The target was holo-[acyl-carrier-protein] synthase from Pseudomonadota.

Target sequence: MIHGVGTDLLDADRIRSGLARFGEHYADRILAPAEHAGYFASRDPARFLAKCFAVKEAFAKATGTGLRAPVSLRNIAVLRDALGKPHIECAPELTAWLMARGITSHHASLSDEGDLVLAFVVLEQSSAPQNKLDNLS

Starting minibinder: NSASRAQLERQAKETRKVFRKLAKRFNVSLKAVDDAFDKAEKNGYSPEDMYKAVPLFDRITGKWKNQ

Predicted complex (target, then binder):
């Protein structure tokens, strides 16, 4: 079952300008800890940040809350799998928050063309048996 | 699960708006976007129908990875 979907459309020049004006403080506000290694290895830091930010915004929209704790930029890490596909890792408090809502899996799609960066996230909800939650255990 | 359905409908409408803007910018058929989202709405926003938006996203942006 689908819990929610989210999209974000972002102009990478906005990120580039922010990074140029504010330096690593700008990046630190966007990056989750697990993303730092990829960021410093990147040949295009502004594009790296824009991709991370777009996926996180799409993810936050898909939850239904937007960027509201524990759904935060630092709690959502956008990594890549062996095929280069975006893979989201959540901090423990965000993981717990998602599990409490039955959100068990996600799909993330990311594309960039020129200065446009586009993200699309789908969150899935597990089919929990209704009678399984009569637990005051 | 009326509240979750209402949230998903709102999210799908916002997503369609974004996809329509992208389709216009990249000269992709608005009909393709509207057909996909109309079908998803008709079928109650099933996972299968919503996942069809992934290849549509790639087609609209002109980005395709075959390997």

All structures and binding outcomes described here came from computation rather than laboratory measurement.

## Variant 1: A53L

Binder A53, in helix 3, lay against target F120 and was replaced with leucine. The modelled interface improved greatly, and A53L became the running best. L53 still touched F120, while binder Y51 traded packing on target E124 for I2. The longer aliphatic side chain probably covered the aromatic ring more fully than a methyl group could.

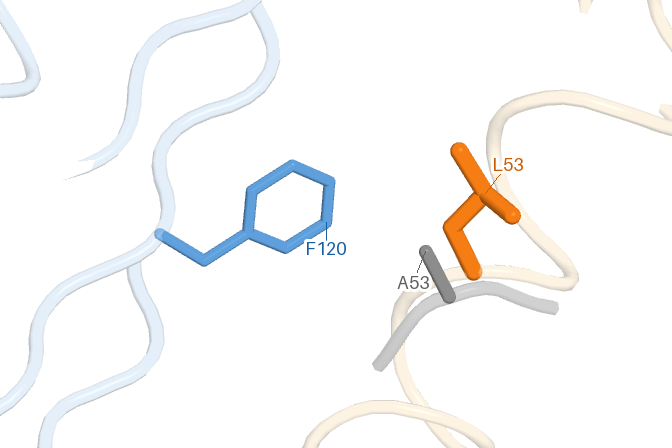
A53L beside target F120, with the old side chain in gray, the new one in orange and the target in blue. Here and below, any dashes link polar atoms that lie close in one sampled model; the text goes by what most predictions agree on, which may be fewer bonds.

## Variant 2: Q11I

Isoleucine replaced binder Q11, a helix 1 residue that touched target G4 and V5 and hydrogen-bonded to the backbone of V5, K61 and A62. The modelled interface deteriorated sharply. No reliable binding pose emerged, plausibly because a hydrocarbon side chain cannot supply those hydrogen bonds.

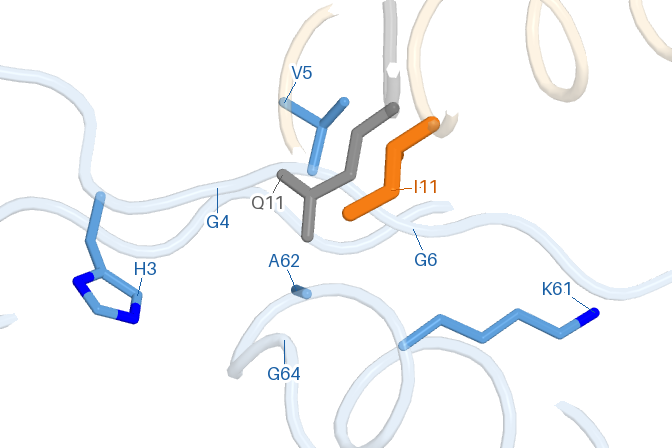
Q11I with target H3 to G6, K61, A62 and G64.

## Variant 3: A12V

Binder A12 in helix 1, which only grazed target V5, became valine. The modelled interface was essentially unchanged, and the replacement was not kept. V12 likewise just brushed V5; binder Y51 regained packing on target E124, and binder M50 lost target V5. The position seemed too peripheral for a little extra bulk to matter.

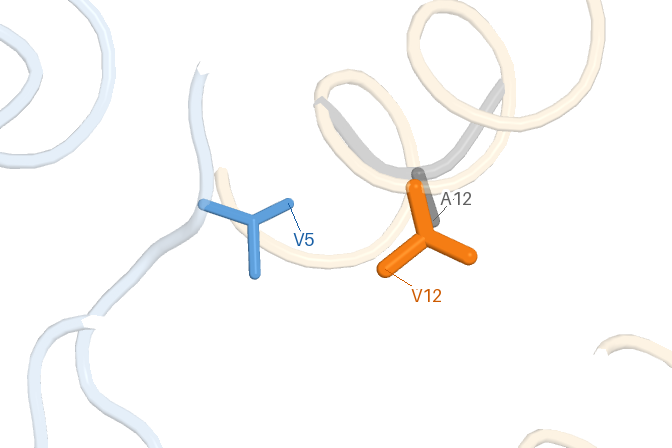
A12V beside target V5.

## Variant 4: Q11A

Alanine took the place of binder Q11, the hydrogen-bond partner of the target backbone at V5, K61 and A62. A large deterioration of the modelled interface followed. A11 still touched target V5 but lost G4 and the hydrogen bonds, although binder Y51 regained packing on target E124. Since a small side chain also failed, the missing amide was a likelier cause than crowding.

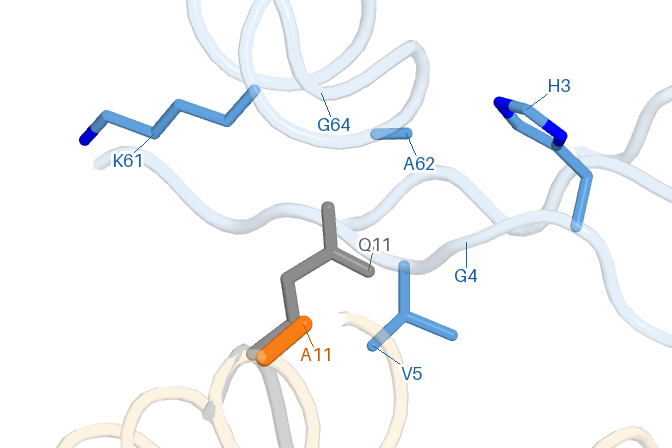
Q11A with target H3 to V5, K61, A62 and G64.

## Variant 5: L8E

In helix 1, binder L8 rested on target I2 and G4. With glutamate there, the modelled interface deteriorated severely. The binder could not be placed with confidence, perhaps because burying a carboxylate on this nonpolar patch would strip it of water without offering a compensating charge.

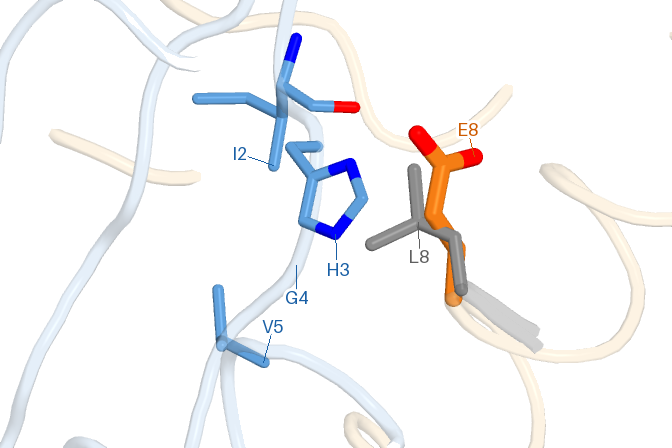
L8E with target I2, H3, G4 and V5.

## Variant 6: F19L

Binder F19, which reached from helix 1 to target F120, was changed to leucine. This made the modelled interface deteriorate markedly. L19 had no consistent target contact. Binder Y51 and T61 lost target I2 and L118, respectively, while binder L8 gained target V5. Leucine apparently lacked the reach or flat ring needed to meet F120 from here.

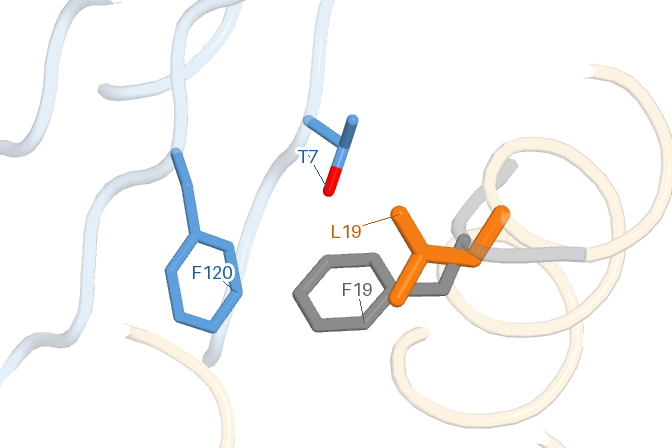
F19L with target T7 and F120.

## Variant 7: Y45F

Binder Y45, a loop residue in only glancing contact with target I2, was replaced with phenylalanine. The modelled interface improved, and Y45F joined A53L in the running best. F45 remained marginal to I2, and the contact changes lay elsewhere. Binder F57 gained target L110 and S111 and lost A119, binder W64 gained target D112, and binder R25 and F26 lost target L116 and E113, respectively. Removing the hydroxyl may have let helix 3 settle differently, but the local contacts did not explain the gain.

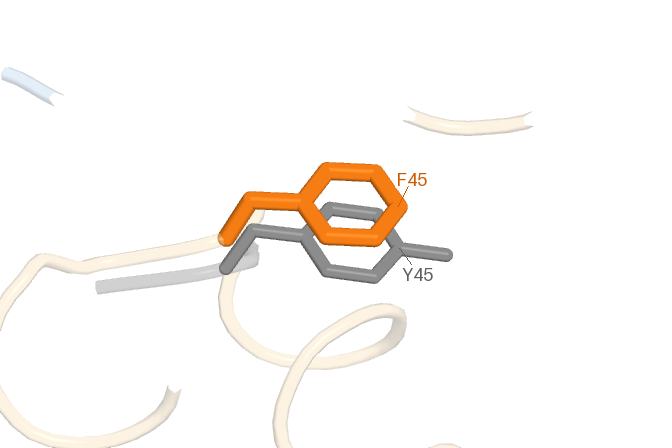
Y45F, with no target residue near enough to draw.

## Variant 8: V54M

Methionine replaced binder V54, which sat in helix 3 against target H107. The modelled interface deteriorated greatly. Yet M54 touched more of the target, adding A108, S109 and F120, and binder Y51 gained a hydrogen bond to target H107. Binder F57 and W64, however, both lost target S111. The longer side chain may have made room for itself at the expense of packing farther along the helix.

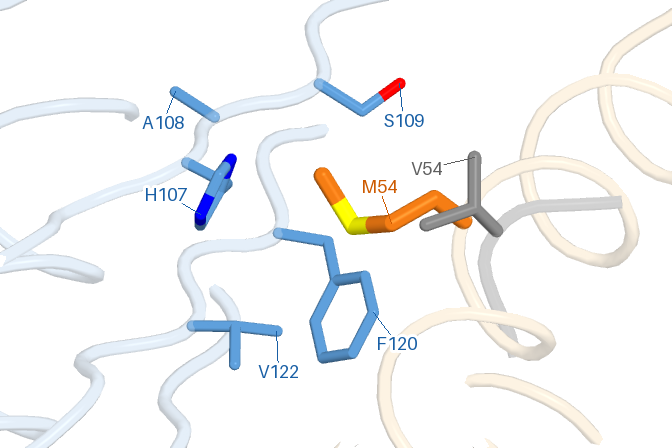
V54M with target H107, A108, S109, F120 and V122.

## Variant 9: K65R

Binder K65 in helix 3, hydrogen-bonded to target S111, became arginine. The modelled interface deteriorated. R65 found no lasting partner on the target, and among other shifts, binder F57 and W64 lost target S111. Arginine preserved the charge, so the shape and hydrogen-bond geometry of lysine probably mattered.

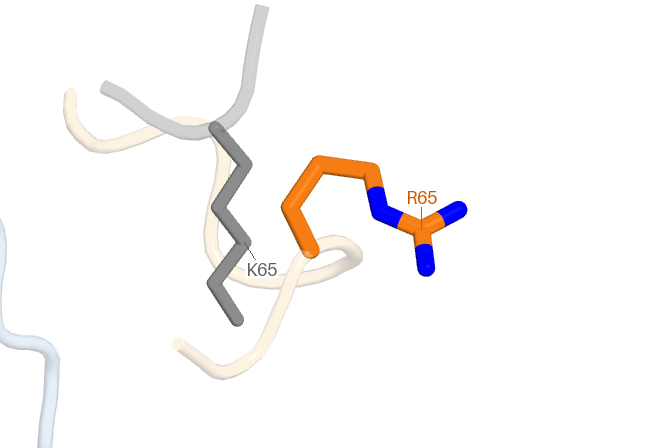
K65R, with the old binder superimposed on the new pose and no target residue within drawing range.

## Variant 10: T61N

Binder T61, another helix 3 residue touching target S111, was exchanged for asparagine. The result was a steep deterioration of the modelled interface. N61 kept that contact, but binder W64 lost target S111, binder L22 lost target L9, and binder Q11 lost its hydrogen bond to target A62. Binder R25 gained target L116. Threonine's compact, partly nonpolar shape may have seated the helix better than an amide did.

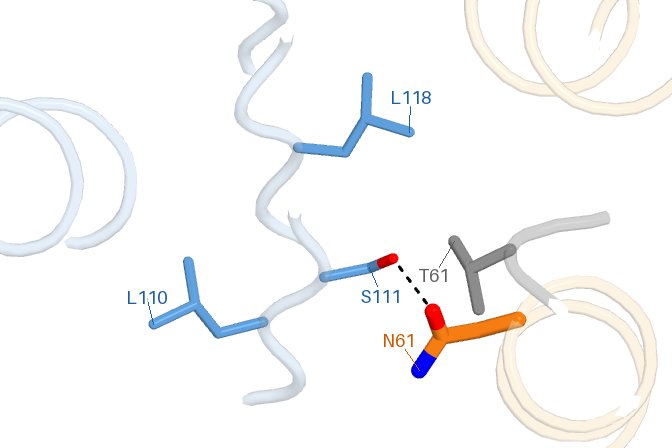
T61N with target L110, S111 and L118.

## Variant 11: Q11S

Serine was placed at binder position 11, where glutamine bridged the backbone of target V5, K61 and A62. Compared with the running best, the modelled interface deteriorated. S11 kept packing and a backbone hydrogen bond with V5 alone, while binder Q7 lost its bond to the backbone of target H3 and touched G64. The hydroxyl seemed to preserve part of glutamine's role, consistent with a milder loss than alanine caused, but was probably too short to span the site.

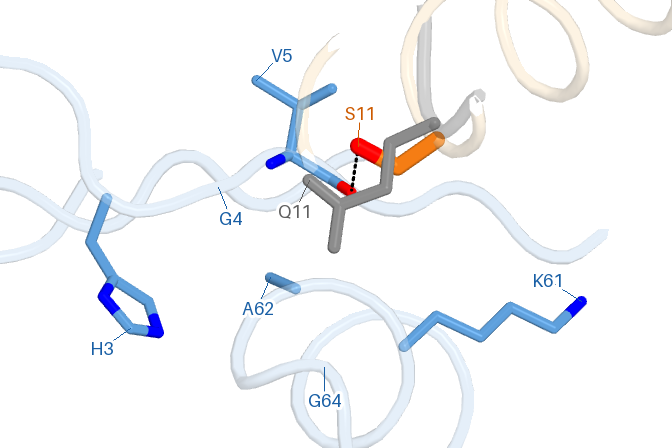
Q11S with target H3 to V5, K61, A62 and G64.

## Variant 12: Q11L

Binder Q11, with its packing on target G4 and V5 and its hydrogen bonds to the target backbone, was replaced with leucine. The modelled interface deteriorated heavily. As with isoleucine, no dependable pose was found, suggesting that similar bulk could not substitute for a polar tip.

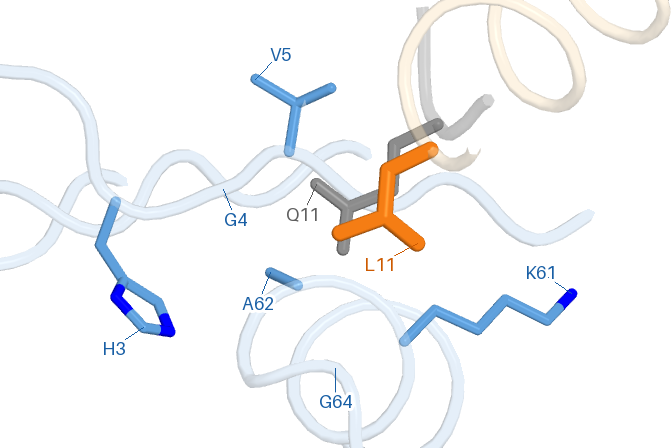
Q11L with target H3 to V5, K61, A62 and G64.

## Variant 13: E14P

Proline replaced binder E14, which skimmed target T7 from helix 1. The deterioration of the modelled interface was large. P14 made no stable target contact, neighbouring binder T15 lost target T7 and F120, and binder Y51 lost target H107, despite gains at binder Q7, R25 and F26. Proline lacks the backbone NH used in helical hydrogen bonding and probably distorted the helix.

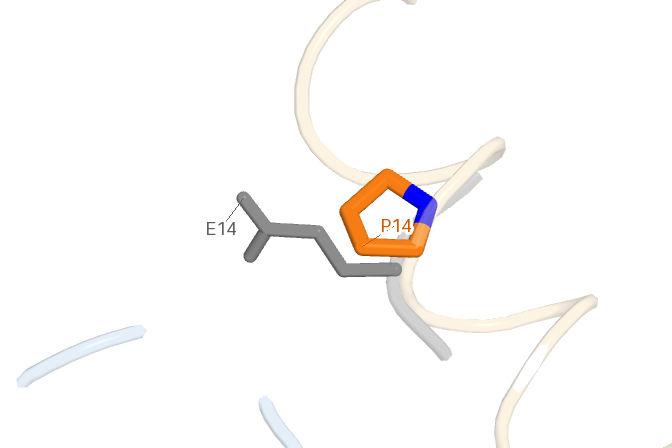
E14P, with no target residue close enough to show.

## Variant 14: L53Q

Binder L53, lying against target F120 in helix 3, became glutamine. The modelled interface deteriorated sharply. Q53 still met F120, as binder V54 now did, while binder L22 and W64 lost target L9 and L116, respectively. Together with A53L, this suggested that the position needed both size and nonpolar character.

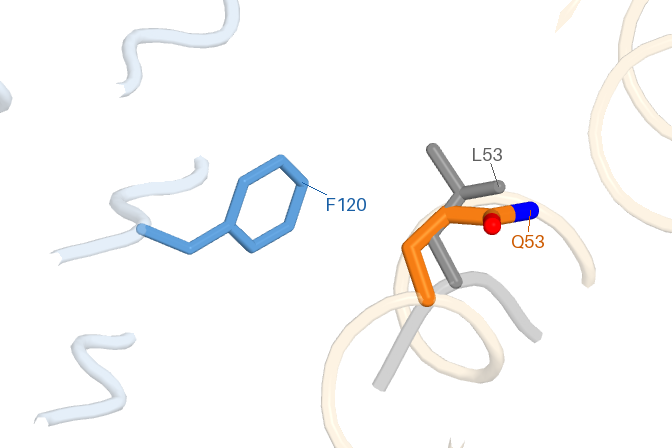
L53Q beside target F120.

## Variant 15: L8V

Valine was substituted for binder L8, which spanned target I2 and G4. The modelled interface deteriorated by a wide margin. V8 reached only I2, and in helix 3, binder F57 and W64 lost target S111. Valine was probably too short to fill the space over glycine, and its β-branching is also less suited to a helix.

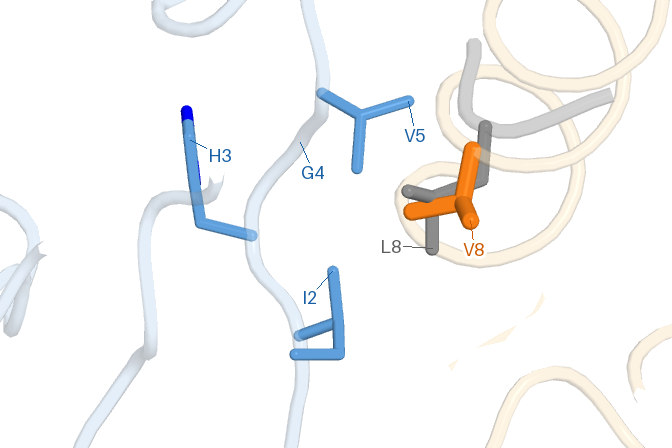
L8V with target I2, H3, G4 and V5.

## Variant 16: L8F

Binder L8, in contact with target I2 and G4, was changed to phenylalanine. The modelled interface deteriorated drastically, and the binding pose became uncertain. The rigid ring may have been too bulky. With glutamate and valine also failing, the site appeared to select for leucine's shape as well as its hydrophobicity.

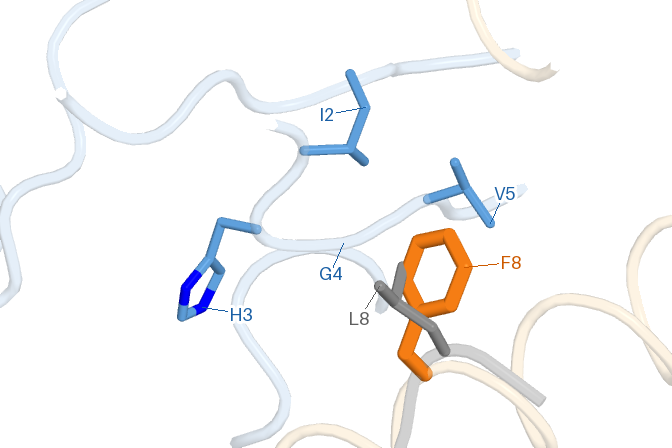
L8F with target I2, H3, G4 and V5.

## Final design

The overall best carried A53L and Y45F. Its modelled interface was confidently predicted and greatly improved over the start.

Final sequence: NSASRAQLERQAKETRKVFRKLAKRFNVSLKAVDDAFDKAEKNGFSPEDMYKLVPLFDRITGKWKNQ

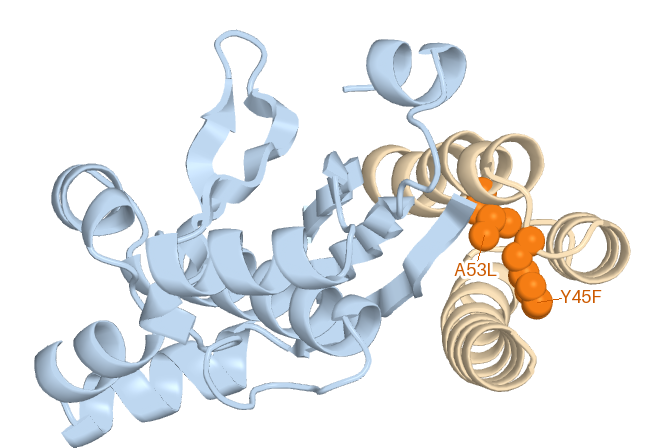
The final complex, with the target in pale blue, the binder in pale orange and the A53L and Y45F side chains as orange spheres.

## What the predictions favored

The predictions favored a binder that laid helices 1 and 3 across the target's strands. Binder position 11 called for glutamine, whose long polar side chain reached the backbone of target V5, K61 and A62. Position 8 called for leucine over target I2 and G4. Around target F120, the preferred binder residues were an aromatic F19 and a sizeable aliphatic L53. Compact V54 suited target H107, T61 and K65 suited target S111, and phenylalanine was preferred to tyrosine at binder loop position 45.

Binder Y51, F57 and W64 also made broad contacts, Y51 around target H107 and E124 and the other two around S111 and L118, though none was tested by replacement.

The predictions disfavored shortening Q11 or making it nonpolar, putting polar groups at binder positions 8 or 53, resizing L8, F19 or V54, and placing proline within helix 1. Even the modest replacements T61N and K65R were costly, and extra contacts, as with V54M, did not ensure stronger predicted binding.